# Fitting a minibinder to a DUF4440 protein

How can a small protein cover a surface rich in flexible methionines and aromatic rings while satisfying the polar groups scattered among them? That is the problem posed by this site on a DUF4440 domain-containing protein from Alphaproteobacteria.

Target sequence: MTTKREILDLERKFWTTMAGGEHQQSAGLLTSKAAMTGPMGTHTFSPSEYIKMSEGSSFSIENWAMSEEDVFFPTPDSAVCIYRVKQSVKNGGKTEKMDTMDTSVWVRDGDGWKCALHTEMPNQTH

Starting minibinder, 73 residues: SEDYVSLVAYVKYGGAFLFQFLPVRRDASREEVRRAAEELIRRIRERFAGSYPESLLDEIARKIRERVEEYLS

Structure prediction before any mutation:
């Protein structure tokens, strides 16, 4: 039986490898077709497309921190992970702050789990 | 559709991909494609000014133009 902690560990692993530029490892956590939704829209991609899109980024993650985490299992083979995340993003010589409400959907894949969907919504009052 | 190709441009901003789609007719002229790109860029700047730094919007515009020129080459 998969626990909430195991799903949170997978979510944190994705953030760790993404922030560290380990794009092969991040892509290894994705379903064969994954989706991302943000303020500018939704797009689907494969793990290999994820790697290609991640190369050469100018706006890298300097720091990130999760809070307000929860995980629930709508079925034995699916998990929904929700949390707030604050991150610092490098922008040339500047640091930009982001504060978002994030959701991921993880699906069982053999003995493990893969991320099928990630959404991100700004939590800032600007 | 069979009549359109969707050009995809993106910028990775922290943990997110910011995607922009430019549908173009397969028979569109070079001028028509470039004009569509500039109109898309104008709409992005209008919608997201104040939401994102100008340098990010500049990079998205650059990626759109780059993708267009790759398509036209």
């Amino acid at each position: 039986m998969t626990t909430k902690r195991e799903i949170l560990d997978l979510e944190r692993k994705f953030w760790t490898t993404m922030a560290g530029g380990e794009h092969q490892q991040s892509a290894g956590l994705l379903t064969s077709k994954a989706a991302m939704t943000g303020p500018m829209g939704t797009h689907t991609f494969s793990p290999s497309e994820y790697i290609k899109m991640s190369e050469g980024s100018s706006f890298s993650i300097e720091n990130w921190a999760m809070s307000e985490e929860d995980v629930f299992f709508p079925t034995p083979d699916s998990a929904v992970c929700i949390y707030r995340v604050k991150q610092s993003v490098k922008n040339g010589g500047k640091t930009e702050k982001m504060d978002t409400m994030d959701t991921s959907v993880w699906v069982r894949d053999g003995d493990g789990w893969k991320c099928a969907l990630h959404t991100e919504m700004p939590n800032q009052t600007h | 559709s069979e009549d359109y190709v969707s050009l995809v441009a993106y910028v990775k901003y922290g943990g997110a991909f910011l995607f922009q789609f430019l549908p173009v007719r397969r028979d569109a002229s070079r001028e028509e494609v470039r004009r569509a790109a500039e109109e898309l860029i104008r709409r992005i700047r209008e919608r997201f000014a104040g939401s994102y730094p100008e340098s990010l919007l500049d990079e998205i515009a650059r990626k759109i133009r780059e993708r267009v020129e790759e398509y036209l080459s």

All structures and outcomes here come from comparing computed models, and none is measured. Each mutant is made from, and judged against, the best design so far, called the parent. Edits always refer to the binder.

## The helices and the end of strand 2

Is the F48H mutant predicted to bind the target more strongly?

Prediction: No, it appears to bind more weakly. In helix 1, binder F48 lies against target P39 and M40, whereas histidine keeps only the methionine contact. A smaller, more polar ring probably covers this nonpolar loop less well. The starting design remains the parent.

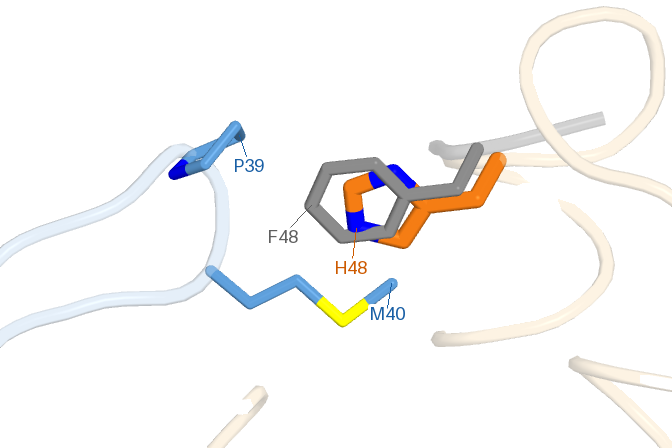
F48H beside target P39 and M40, with the old side chain gray, the new one orange and the target's residues blue. Here and below, any dashes link polar atoms that lie close in one sampled model; the text counts only contacts that most of the models share.

Is F21H/A49G expected to bind more tightly than the parent does?

Prediction: Yes, more tightly. In strand 2, binder H21 retains the phenylalanine's contact with target H43 and adds a hydrogen bond to the backbone of target T42. Binder loop position 49 has no lasting target contact before or after. The new bond is a plausible explanation, but the edits come together, so neither can take the credit. Both are carried forward.

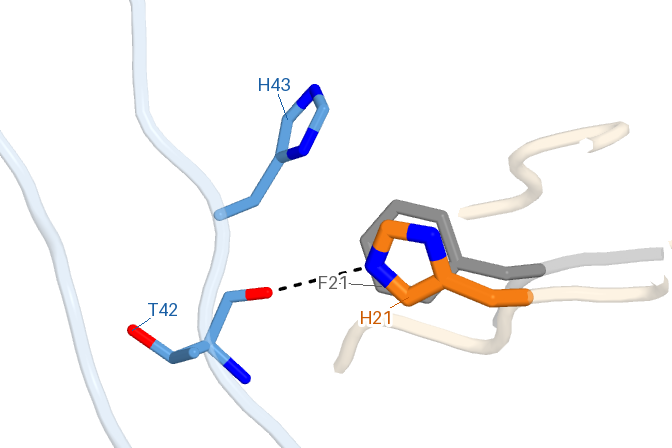
F21H with target T42 and H43.

Does I64V bring about stronger predicted binding than the parent's?

Prediction: Yes, stronger binding is expected, and I64V joins the parent. Neither isoleucine nor the smaller valine makes steady contact with the target from this position in helix 2, so the contacts do not explain the gain.

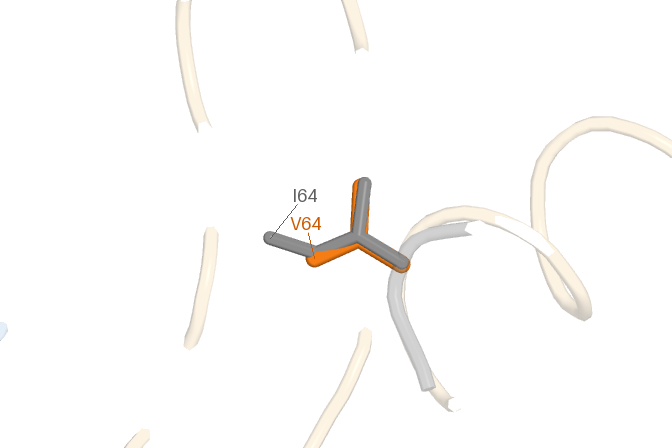
I64V, with no target residue near enough to be drawn.

Is H21T predicted to bind more strongly?

Prediction: No, it appears to bind more weakly. Threonine gives up both the hydrogen bond to the target T42 backbone and the contact with target H43, and several other contacts shift. It can form hydrogen bonds, but probably lacks histidine's reach. The parent keeps H21.

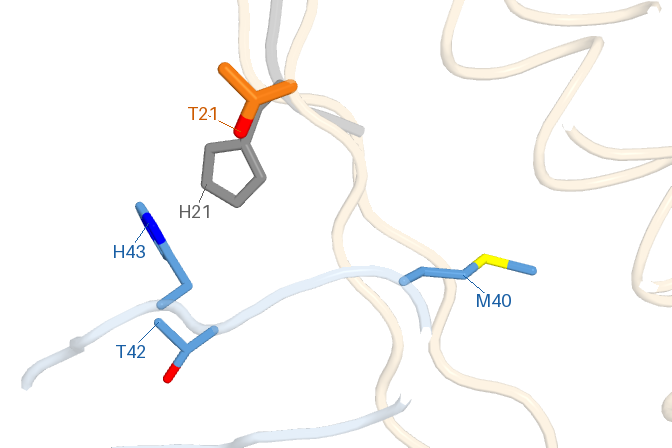
H21T near target M40, T42 and H43.

## The two strands and helix 1

In the model, does Y13T bind more tightly than the parent?

Prediction: No, far less tightly. From strand 1, binder Y13 rests against target F59, V89 and M98, a hydrophobic patch suited to a broad ring. Threonine only grazes target F59 and M98, and the backbone hydrogen bond between binder G14 and target F59 disappears. The tyrosine, which stays, may both cover the patch and steady the adjoining loop.

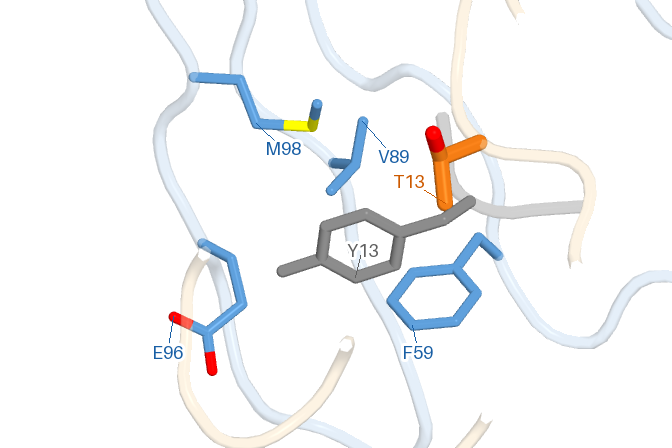
Y13T among target F59, V89, E96 and M98.

Is F19Y expected to strengthen binding?

Prediction: No, modelled binding weakens. Binder F19, in strand 2, touches target H43, F45 and M53. Tyrosine loses target F45, and contacts shift elsewhere too. Its hydroxyl may be hard to accommodate in these largely nonpolar surroundings, since burying such a group usually requires a hydrogen-bond partner. Phenylalanine is retained.

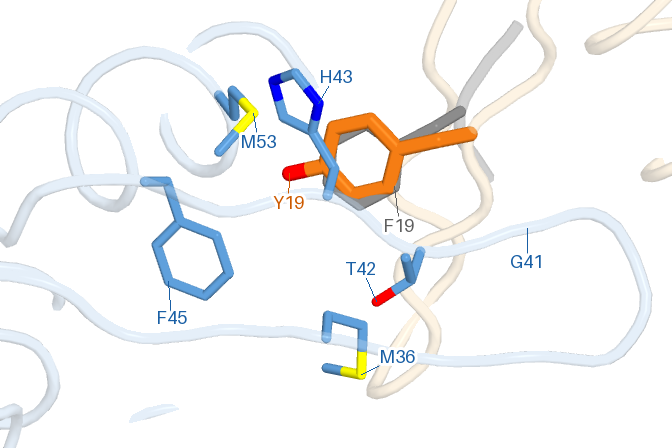
F19Y with target M36, H43, F45 and M53.

Is the K12M mutant predicted to bind more strongly?

Prediction: No, it appears to bind far more weakly. In strand 1, binder K12 lies along target M18 and S54 and makes a backbone hydrogen bond to target S57. The mutant cannot be placed reliably on the target, so its contacts are unknown. Methionine is also long and flexible, which hints that lysine's charged tip matters, although no salt bridge is seen. The edit is dropped.

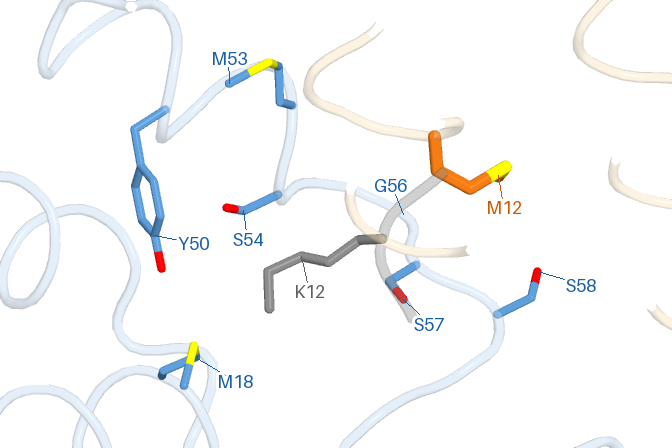
K12M laid onto the parent's pose, near target M18, Y50, S54 and S57.

Is F48Y expected to bind more tightly than the parent does?

Prediction: No, about as tightly. Tyrosine stays against target M40 and trades nonpolar contact with target P39 for a hydrogen bond to that residue's backbone. Taken with F48H, this suggests that a six-membered aromatic ring suits the position and the hydroxyl brings no net benefit. The parent keeps F48.

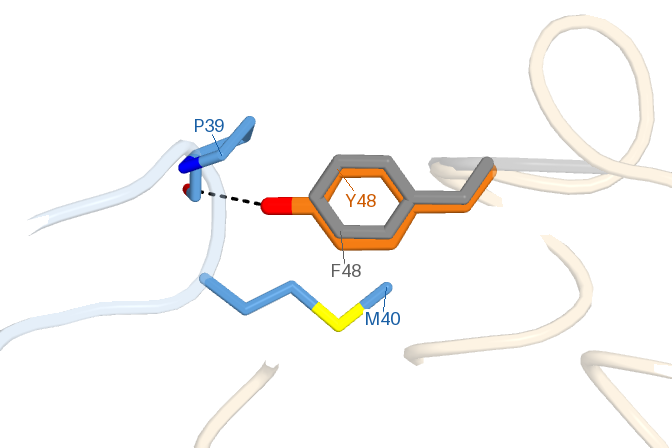
F48Y beside target P39 and M40.

Does F17D/F48Y bring about stronger predicted binding?

Prediction: No, modelled binding weakens greatly, and no dependable bound arrangement emerges. In the parent, F17 of strand 2 nestles among target M36, Y50, M53 and S54. Because F48Y alone changes little, F17D is the likely cause: aspartate would put a charge where a hydrophobic ring sits. Neither edit is kept.

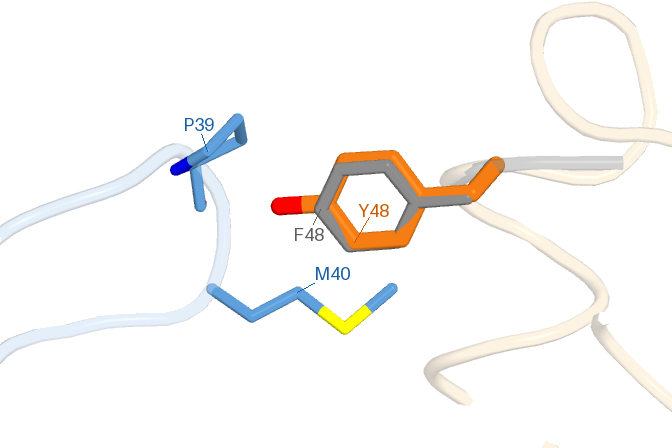
F48Y from the double mutant, laid onto the parent's pose beside target P39 and M40.

Is Y13A predicted to bind more strongly?

Prediction: No, it appears to bind more weakly, and the parent is unchanged. Alanine still touches target F59 but cannot reach target V89 or M98, and binder G14 again loses its backbone hydrogen bond. Both small replacements point to the value of the ring. Size alone does not explain why threonine fares worse than alanine.

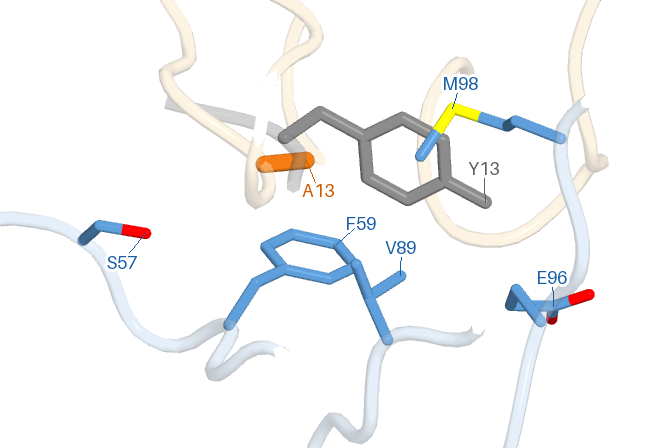
Y13A with target F59, V89, E96 and M98.

## Helix 2, the strands and the turn between them

In the model, does V8Y/L56M bind more tightly than the parent?

Prediction: No, less tightly. Position 8 in binder strand 1 touches target H43 as either valine or tyrosine, so the larger ring finds no new partner. In helix 2, binder L56 contacts target F59, while methionine meets target M98 instead. Binder K12 also loses touch with target M18 and S54. The loss cannot be assigned to either edit, and both are discarded.

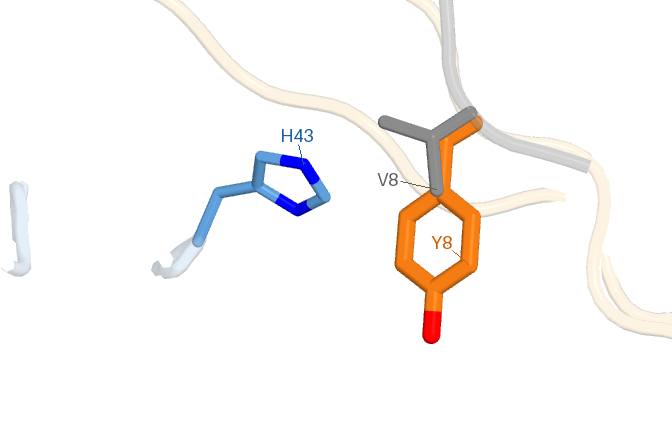
V8Y next to target H43.

Is G15Y expected to strengthen binding?

Prediction: No, modelled binding weakens sharply. Binder G15 sits in the turn between the strands, its backbone hydrogen-bonded to target Q87. Tyrosine preserves that bond, reaches target F14, W15, M18, M36 and H118, and hydrogen-bonds to the last of these. Added contacts therefore need not improve a design, and they do not explain this result. The turn may need glycine's backbone freedom, or a bulky side chain may crowd the site. Glycine stays.

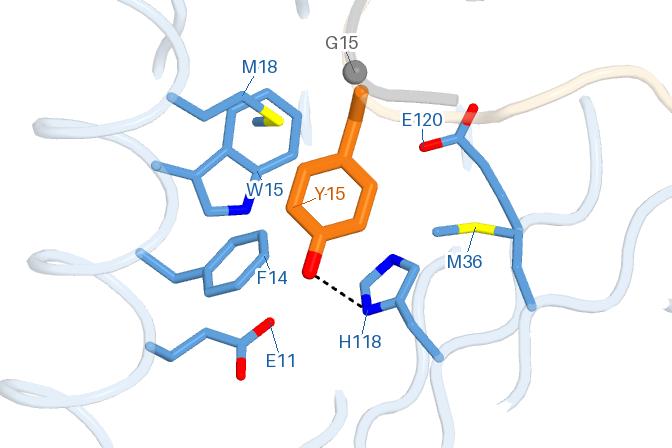
G15Y among target F14, W15, M18, M36 and H118.

Is the I60V mutant predicted to bind more strongly?

Prediction: No, it appears comparable. Binder I60, in helix 2, touches target M40, and the shorter valine no longer does so consistently. Binder K12 also parts from target M18. Neither contact seems decisive, and the parent retains isoleucine.

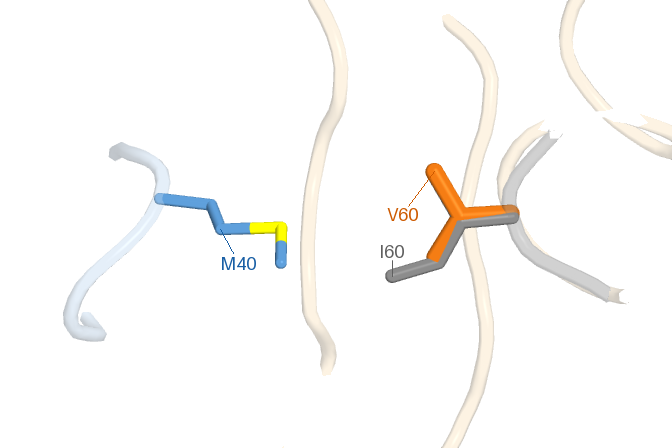
I60V near target M40.

Is G15L expected to bind more tightly than the parent does?

Prediction: No, far less tightly. Glycine holds the turn against target Q87 through its backbone, but with leucine the model finds no trustworthy placement for the binder. An aliphatic and an aromatic replacement both fare badly, supporting the inference that the turn depends on glycine's small size or flexibility. The edit is rejected.

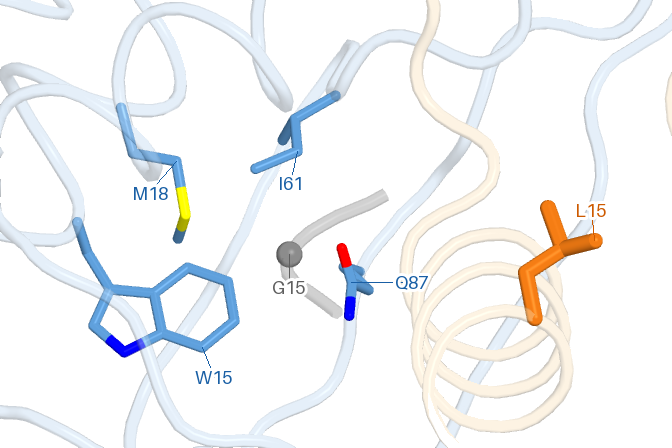
G15L laid onto the parent's pose, with target W15, M18, I61 and Q87.

Does F17L bring about stronger predicted binding than the parent's?

Prediction: Yes, stronger binding is expected, and this mutant becomes the parent. Leucine keeps the contacts with target M36, Y50 and M53, exchanges target S54 for F45, and gains a hydrogen bond from its own backbone to target E120. Neighboring contacts rearrange: binder A16 meets target M98, for example, while binder L18 leaves target M40. Unlike aspartate, leucine preserves the hydrophobic character, and its smaller shape may let the strand settle more comfortably.

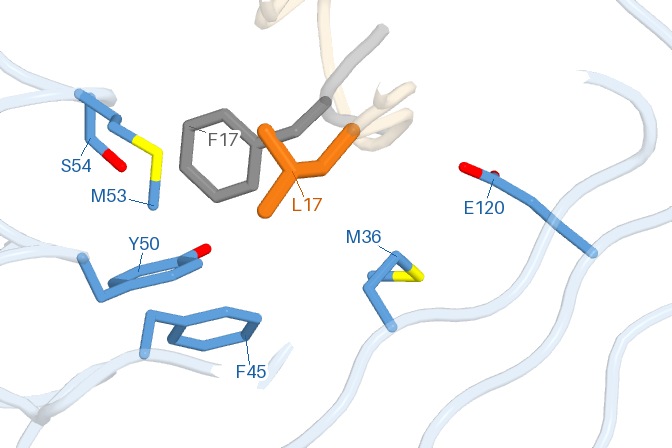
F17L among target M36, F45, Y50, M53, S54 and E120.

## The loop between the helices

Is Y52F predicted to bind more strongly?

Prediction: No, it appears to bind far more weakly. Binder Y52 spans target P39, M40, M98 and P122, whereas phenylalanine holds only target P39 and M40. Binder L17 also loses its contact with target Y50 and its backbone bond to target E120. No hydrogen bond from the hydroxyl to the target is seen, so it may act by orienting the ring or the loop. Tyrosine remains.

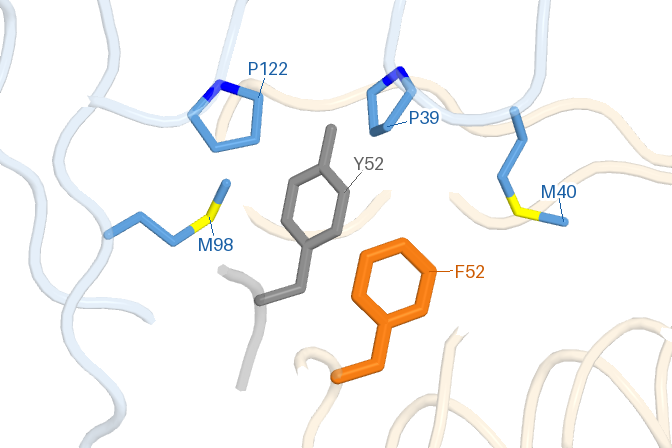
Y52F with target P39, M40, M98 and P122.

In the model, does S51T bind more tightly than the parent?

Prediction: No, about as tightly. Serine and threonine both touch target P122, although the mutant loses a backbone hydrogen bond between binder G50 and target T125. The extra methyl group seems tolerated without being useful, and the edit is not carried forward.

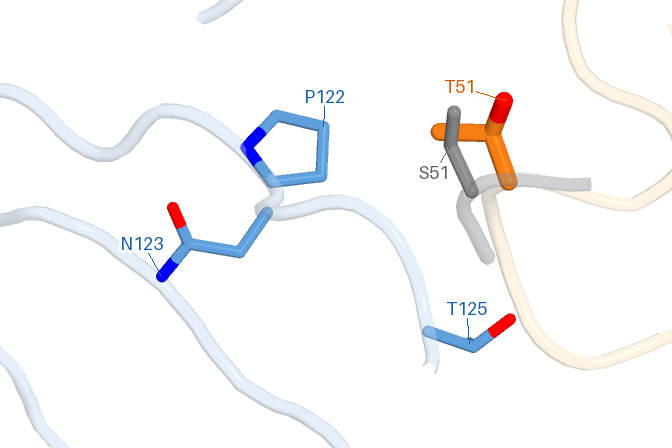
S51T near target P122, N123 and T125.

## The whole interface

The best design overall carries F17L/F21H/A49G/I64V and is predicted to bind far more strongly than the starting design, with a confidently modelled interface.

Final sequence: SEDYVSLVAYVKYGGALLFQHLPVRRDASREEVRRAAEELIRRIRERFGGSYPESLLDEIARKVRERVEEYLS

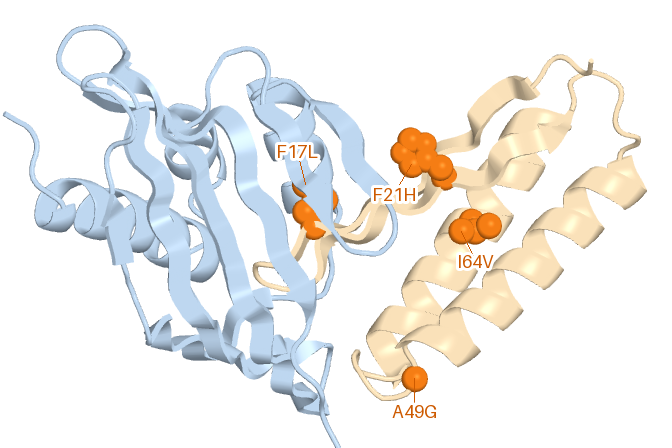
The final complex, with the target pale blue, the binder pale orange and the side chains that differ from the start as orange spheres.

The predictions favor a binder whose two strands present well-fitted hydrophobic side chains. Binder Y13 covers target F59, V89 and M98, while binder L17 and F19 share the surface around target M36, F45 and M53. Leucine is preferred to phenylalanine at binder position 17, lysine to methionine at 12, and glycine to either bulky residue tried at 15.

Around this core, they favor histidine at binder position 21, within reach of the target T42 backbone, phenylalanine or tyrosine at 48, and tyrosine at 52. Valine at binder position 64 helps for reasons the contacts do not reveal, and the separate contribution of binder G49 is unknown. Conservative edits at binder positions 51 and 60 make little difference.

The predictions argue against shrinking binder Y13, adding bulk to the turn or, most likely, placing a negative charge at position 17. They also warn against treating phenylalanine and tyrosine as interchangeable: the hydroxyl is unfavorable at binder position 19, neutral at 48 and strongly favored at 52.